Q: The target is a YugN-like family protein from Cohnella: MLLDNTGLNGVRSDLAHLDESSDKLGFVRWQWEYRRATYDLKLHDRTSGQDYFLRIATRAVEGKLENPDAILEVEAVYIGRATFPHGLDYESPVPSTILNAATQRTQELKKLLS

The starting design is a 63-residue minibinder: QKMTIKELIERLQKKPKGQKVPLRLRLPDGREISAQGKAEQIVSAFELYSEYPEPIELISIEQ

In silico complex, binder last:
Amino acid sequence: MLLDNTGLNGVRSDLAHLDESSDKLGFVRWQWEYRRATYDLKLHDRTSGQDYFLRIATRAVEGKLENPDAILEVEAVYIGRATFPHGLDYESPVPSTILNAATQRTQELKKLLS
Amino acid sequence: QKMTIKELIERLQKKPKGQKVPLRLRLPDGREISAQGKAEQIVSAFELYSEYPEPIELISIEQ
């Protein structure tokens, strides 16, 4: 599920600030590409027993991801149902409780990045 | 250092709560992935895959 109206798309931050802000909210940064990283937060749905990930997809627009001064830009925000370590099901419906939790966390992250 | 995902989870669970971990590993297909975050959040991401039988290579778990 693509979240188009979080206000995060196009936001830029240095790596150090983005890591600090996202860590306060429990995100984990993942990297398996040269210039892209995702900030993932697991959200558990007690009703279905299923897990979802709120994923903040970013790319390096200046510098390298090893450098705390590198500049990242948020490309997209997703909610995906967990099926394996780094692949998500973006097509399945998202429970309203998960959507509400993801909305809250994206707004908190936007405040911290401001 | 080859290990299963279950063995990686067990190693991460020994870390103090809130400890940030810079994790680097290599998958069986040769892809390298990295993670940065609190140990318990990284464990939470791997829990669904704890029964995955193929070994992974732990490159580093410390700064």

Where does it sit?

A: Its third strand pairs with the target strand carrying Arg29 and Gln31. Its second helix and the following loop lie across target Val28, Trp30, Lys42, Phe53 and Phe84. All structures here are predicted, and all outcomes are computed from them, not measured.

Q: What does the binder substitution pair Ala35→Arg/Leu48→Phe do?

A: Ala35 rests on target Trp30, and Leu48 on target Ala82. The modelled interface deteriorates sharply, so the start remains the working design. No reliable pose emerges. Arginine may not fit against Trp30, but neither substitution is isolated.

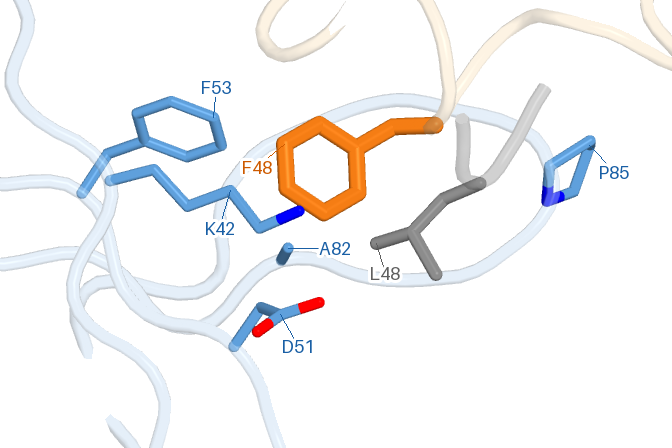
Leu48→Phe near target Lys42, Phe53 and Ala82, with the old side chain gray, the new orange and target residues blue. Throughout, dashed lines are the polar contacts of just the one model drawn; the discussion ignores those that don't recur across predictions.

Q: And Arg31→Lys/Lys38→Ser?

A: Arg31 has no consistent partner, while Lys38 lies against target Asp23. Predicted binding is greatly reduced. The binder cannot be placed confidently, perhaps because a positive charge near Asp23 is gone.

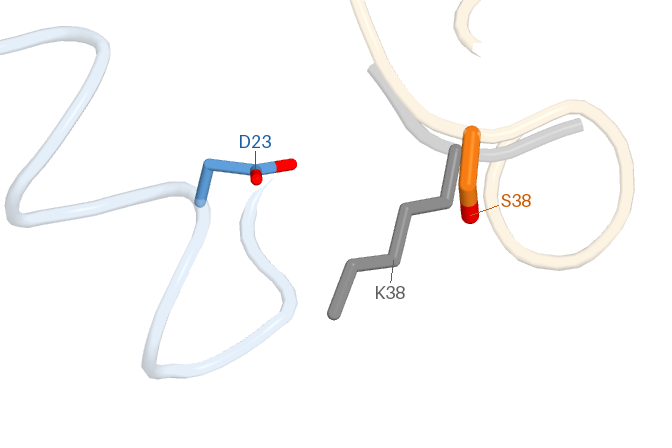
Lys38→Ser beside target Asp23.

Q: What about Ala45→Gln?

A: Ala45, in the second helix, touches target Phe53. The modelled interface improves, and this becomes the working design. Glutamine keeps that contact, reaches target Val28, and hydrogen-bonds to target Trp30 and the Asp40 backbone. It probably fills spare room while satisfying polar groups beyond alanine's reach.

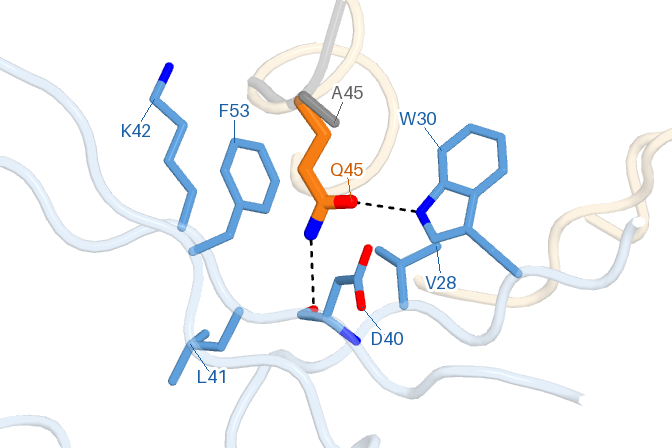
Ala45→Gln among target Val28, Trp30, Asp40 and Phe53.

Q: How does Gln41→Asn fare?

A: Gln41, a helical turn away, leans on target Gly26. The design is superior by the score and is carried forward. Asparagine adds a hydrogen bond to the Gly26 backbone, suggesting that the shorter side chain positions its amide better.

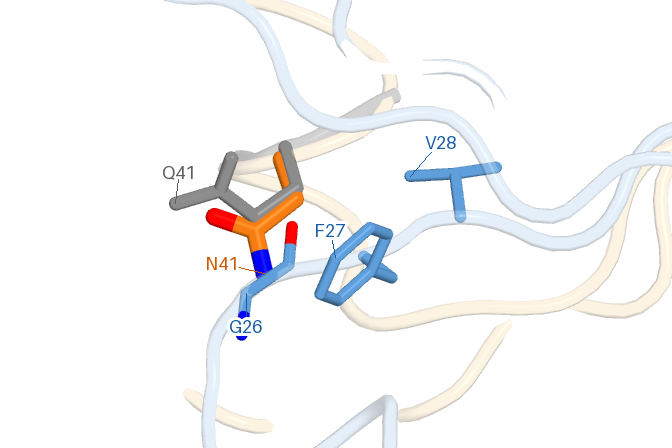
Gln41→Asn beside target Gly26, Phe27 and Val28.

Q: What happens with Lys20→Tyr/Leu48→Phe?

A: Lys20 contacts target Asp23, and Leu48 now meets target Asp51 and Phe53. Predicted binding is reduced. Tyrosine only grazes target Asp19, while phenylalanine moves to target Ala82, Thr83 and Phe84. Either change of partners could be responsible.

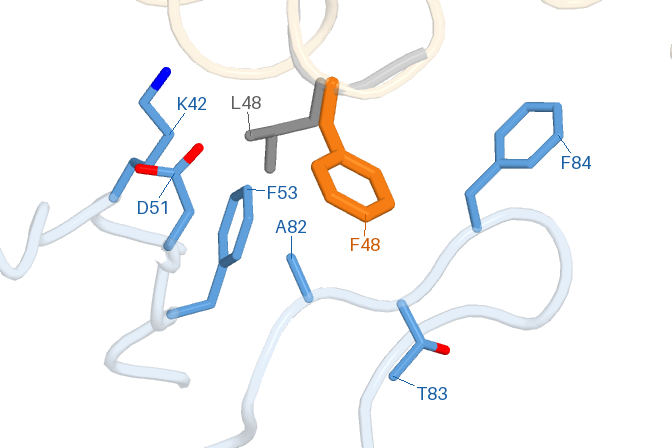
Leu48→Phe among target Asp51, Phe53, Ala82 and Phe84.

Q: And Tyr49→Phe?

A: Tyr49, in the loop, hydrogen-bonds to the target's Thr83 backbone and rests on its Phe84. This design is far inferior by the score. The binder takes a different pose, with Phe49 just brushing target His86, so the hydroxyl may have anchored this loop.

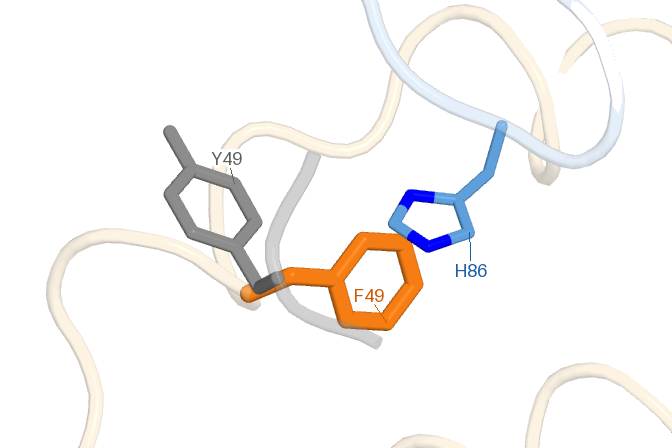
Tyr49→Phe near target His86, with the old binder overlaid on the new pose.

Q: What about Leu48→Pro/Tyr49→Phe?

A: Leu48 touches target Asp51 and Phe53, and Tyr49 target Thr83 and Phe84. Predicted binding is improved, and both substitutions join the working design. Proline sits against target Lys42 and Asp51, and phenylalanine against target Ala82, Thr83 and Phe84. Only proline separates this from the previous design; its ring may restrain the loop so that Phe49 seats without a hydroxyl. A substitution's value can depend on its neighbor.

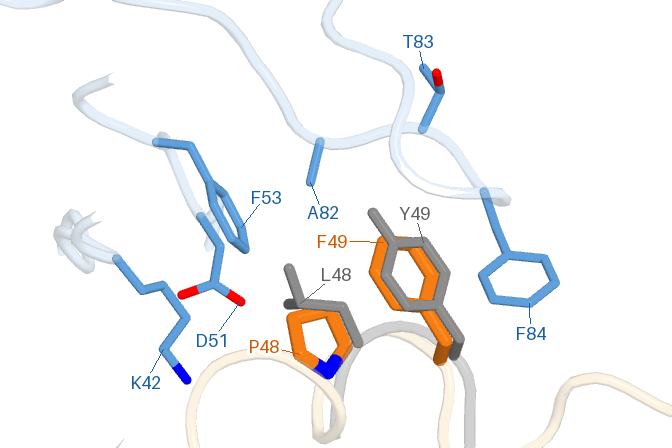
Leu48→Pro/Tyr49→Phe among target Lys42, Asp51, Ala82, Thr83 and Phe84.

Q: What does Ser44→Asn do?

A: Ser44 hydrogen-bonds to target Lys42 through backbone and side chain. The modelled interface deteriorates. Asparagine bonds the same way, but binder Ile5 and Tyr52 leave target Phe84, so the extra bulk may nudge the binder.

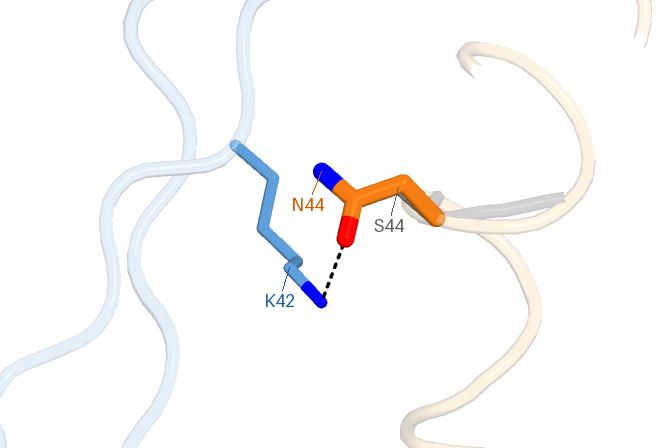
Ser44→Asn beside target Lys42.

Q: And Ser34→Thr?

A: Ser34 pairs backbone to backbone with target Gln31. Predicted binding is essentially unchanged, and serine stays. Threonine keeps the pairing, which presumably depends little on the side chain.

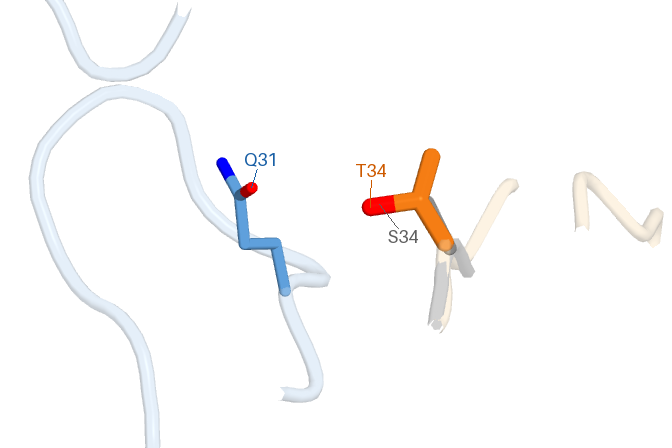
Ser34→Thr opposite target Gln31.

Q: How about Lys38→Asn?

A: Lys38, on the third strand, now forms a salt bridge with target Asp23. The result is inferior by the score. Asparagine finds no lasting partner, and binder Lys20 also loses its packing against Asp23. Lysine's charge and reach probably both matter.

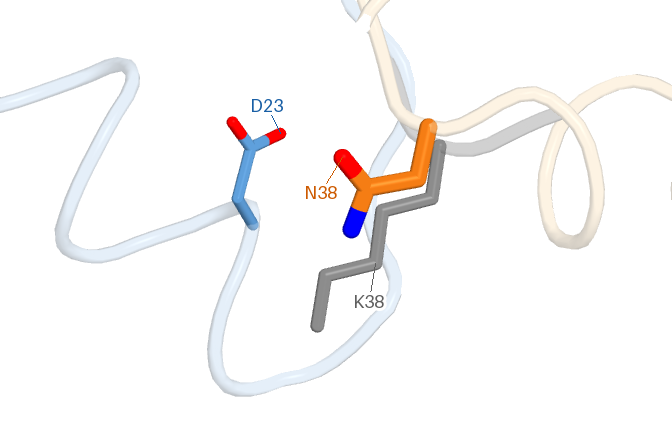
Lys38→Asn near target Asp23.

Q: What comes of Ile5→Val/Tyr52→Glu?

A: Ile5, in the first helix, and the loop residue Tyr52 both touch target Phe84. The modelled interface holds about level, and neither substitution is kept. Both replacements still reach Phe84, which may explain the tolerance.

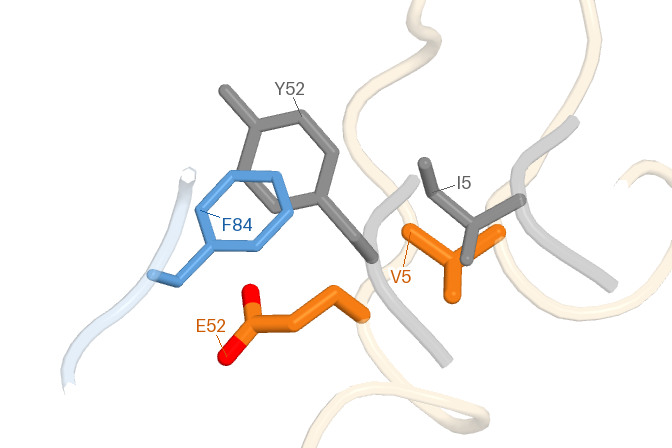
Ile5→Val/Tyr52→Glu around target Phe84.

Q: And Pro48→Trp?

A: Pro48 lies against target Lys42 and Asp51. Predicted binding is reduced. Tryptophan instead covers target Phe53, Ala82 and Phe84, while binder Phe49 loses Ala82 and binder Ile5 loses Phe84. The large ring seems to displace its neighbors.

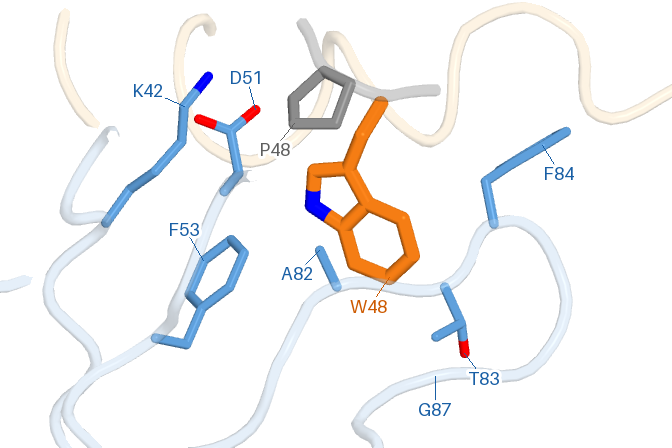
Pro48→Trp among target Lys42, Asp51, Phe53, Ala82 and Phe84.

Q: What about Glu32→Arg?

A: Glu32 only skims target Gln31 and Trp32. The design is comparable by the score and is not adopted. Arginine is equally peripheral, so charge appears to matter little here.

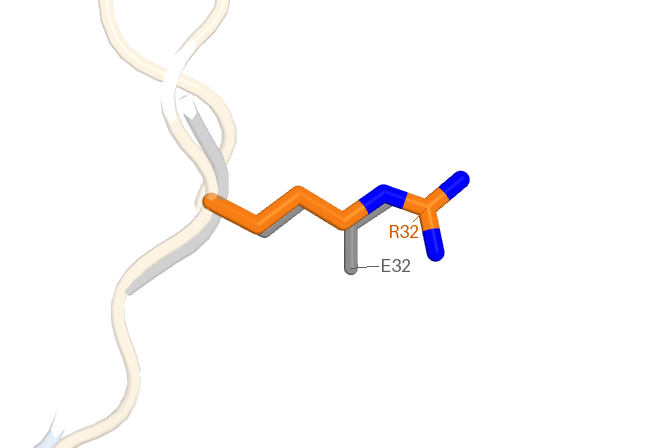
Glu32→Arg, with no target residue near enough to draw.

Q: How does Gln45→Ile/Tyr52→Phe fare?

A: Gln45 hydrogen-bonds to target Trp30 and Asp40, and Tyr52 touches target Phe84. The modelled interface deteriorates. Isoleucine occupies the same site without those bonds, Phe52 disengages, and binder Ser44 loses its side-chain bond to target Lys42. Hydrophobic packing may not compensate, though the substitutions' effects cannot be separated.

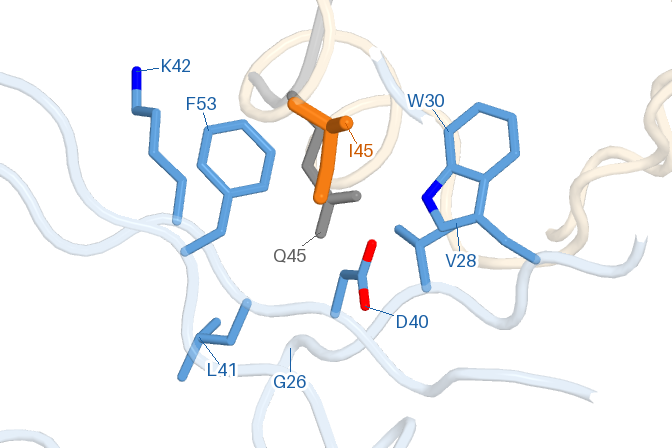
Gln45→Ile among target Val28, Trp30, Asp40 and Phe53.

Q: And Ser34→Tyr/Gln45→Phe?

A: Ser34 pairs with target Gln31, while Gln45 nestles among target Val28, Trp30, Asp40 and Phe53. Predicted binding is strongly reduced. Tyrosine keeps the pairing and adds packing on Gln31. Phenylalanine gives up Val28 and glutamine's hydrogen bonds, and binder Lys38 loses its salt bridge. The ring at 45 is a plausible but unproven cause.

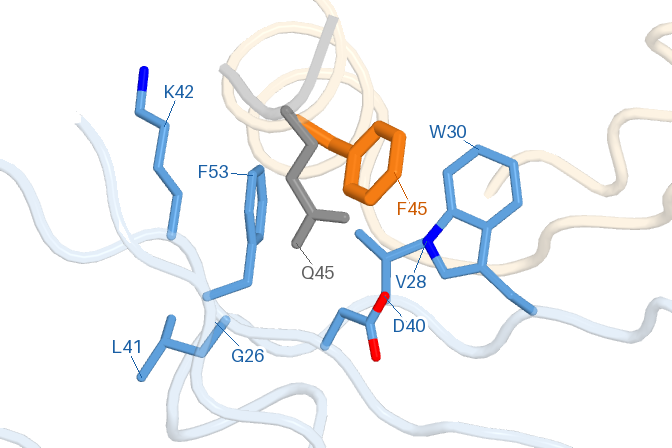
Gln45→Phe among target Val28, Trp30, Asp40 and Phe53.

Q: What happens with Lys38→Arg/Tyr52→Leu?

A: Lys38 bridges to target Asp23, and Tyr52 rests on target Phe84. By the score, this design is inferior. Arginine preserves the bridge, but leucine meets target Trp32 and the pose shifts. That movement, which either substitution could cause, may explain the decline.

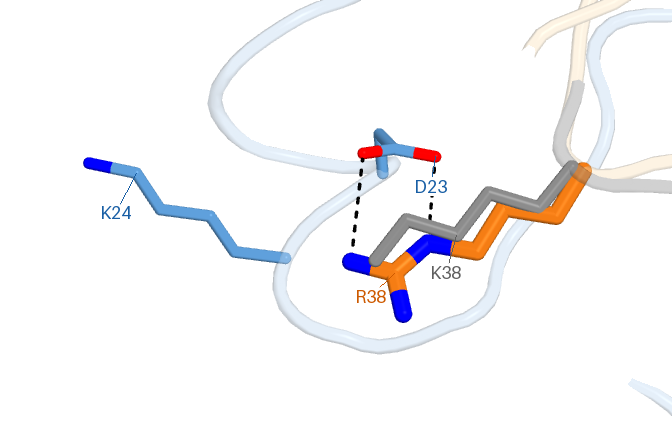
Lys38→Arg beside target Asp23 and Lys24.

Q: And Asn41→Arg/Gln45→Glu?

A: Asn41 hydrogen-bonds to the backbone of target Gly26, and Gln45 to that of target Asp40. The modelled interface deteriorates severely. Both bonds disappear. Glutamate still bonds to target Trp30 but brings negative charge close to Asp40, so repulsion probably adds to the loss.

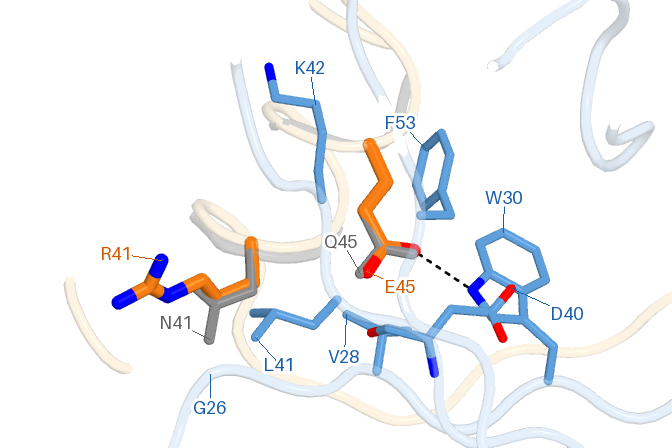
Asn41→Arg/Gln45→Glu among target Gly26, Trp30, Asp40 and Phe53.

Q: What does Glu51→Ile do?

A: Glu51, in the loop, has no regular contact with the target. Predicted binding is reduced. Isoleucine has none either, and although binder Ile5 leaves target Phe84, the contacts offer no clear explanation.

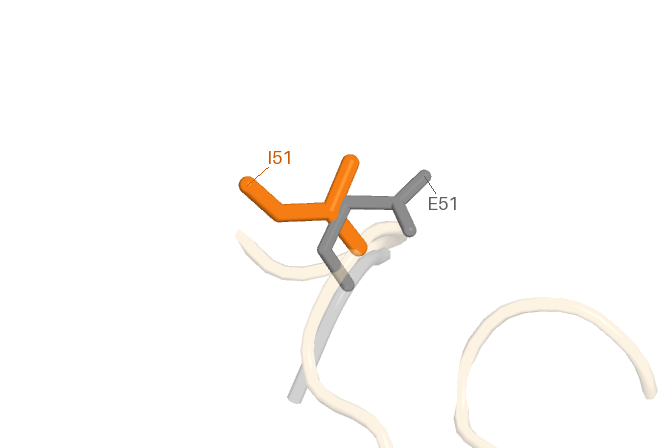
Glu51→Ile, with no target residue within drawing range.

Q: Which design is best overall?

A: The one carrying Gln41→Asn/Ala45→Gln/Leu48→Pro/Tyr49→Phe, whose confidently modelled interface is far superior to the start's by the score: QKMTIKELIERLQKKPKGQKVPLRLRLPDGREISAQGKAENIVSQFEPFSEYPEPIELISIEQ

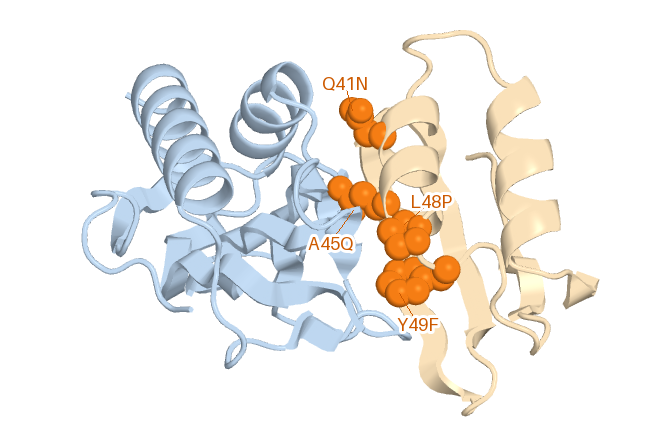
The final complex, with the target pale blue, the binder pale orange and substituted side chains as orange spheres.

Q: What does this target want from a binder?

A: The predictions favor a binder strand whose Ser34 and Gln36 backbones pair with target Gln31 and Arg29, with binder Ile33, Ala35 and Phe46 against target Trp30. On the binder's helix, they favor neutral amides that reach the target backbone, Asn41 to Gly26 and Gln45 to Asp40, and a small Ser44 beside target Lys42. Binder Lys20 and Lys38 complement target Asp23, as binder Glu47 does target Lys42. In the binder's loop, they favor Pro48 together with Phe49, which seats against target Ala82 through Phe84.

They disfavor Phe49 without that proline, tryptophan at 48, and asparagine at 38 or 44. Hydrophobic or acidic replacements for Gln45 and arginine at 35 also look unfavorable, though that evidence comes only from paired substitutions.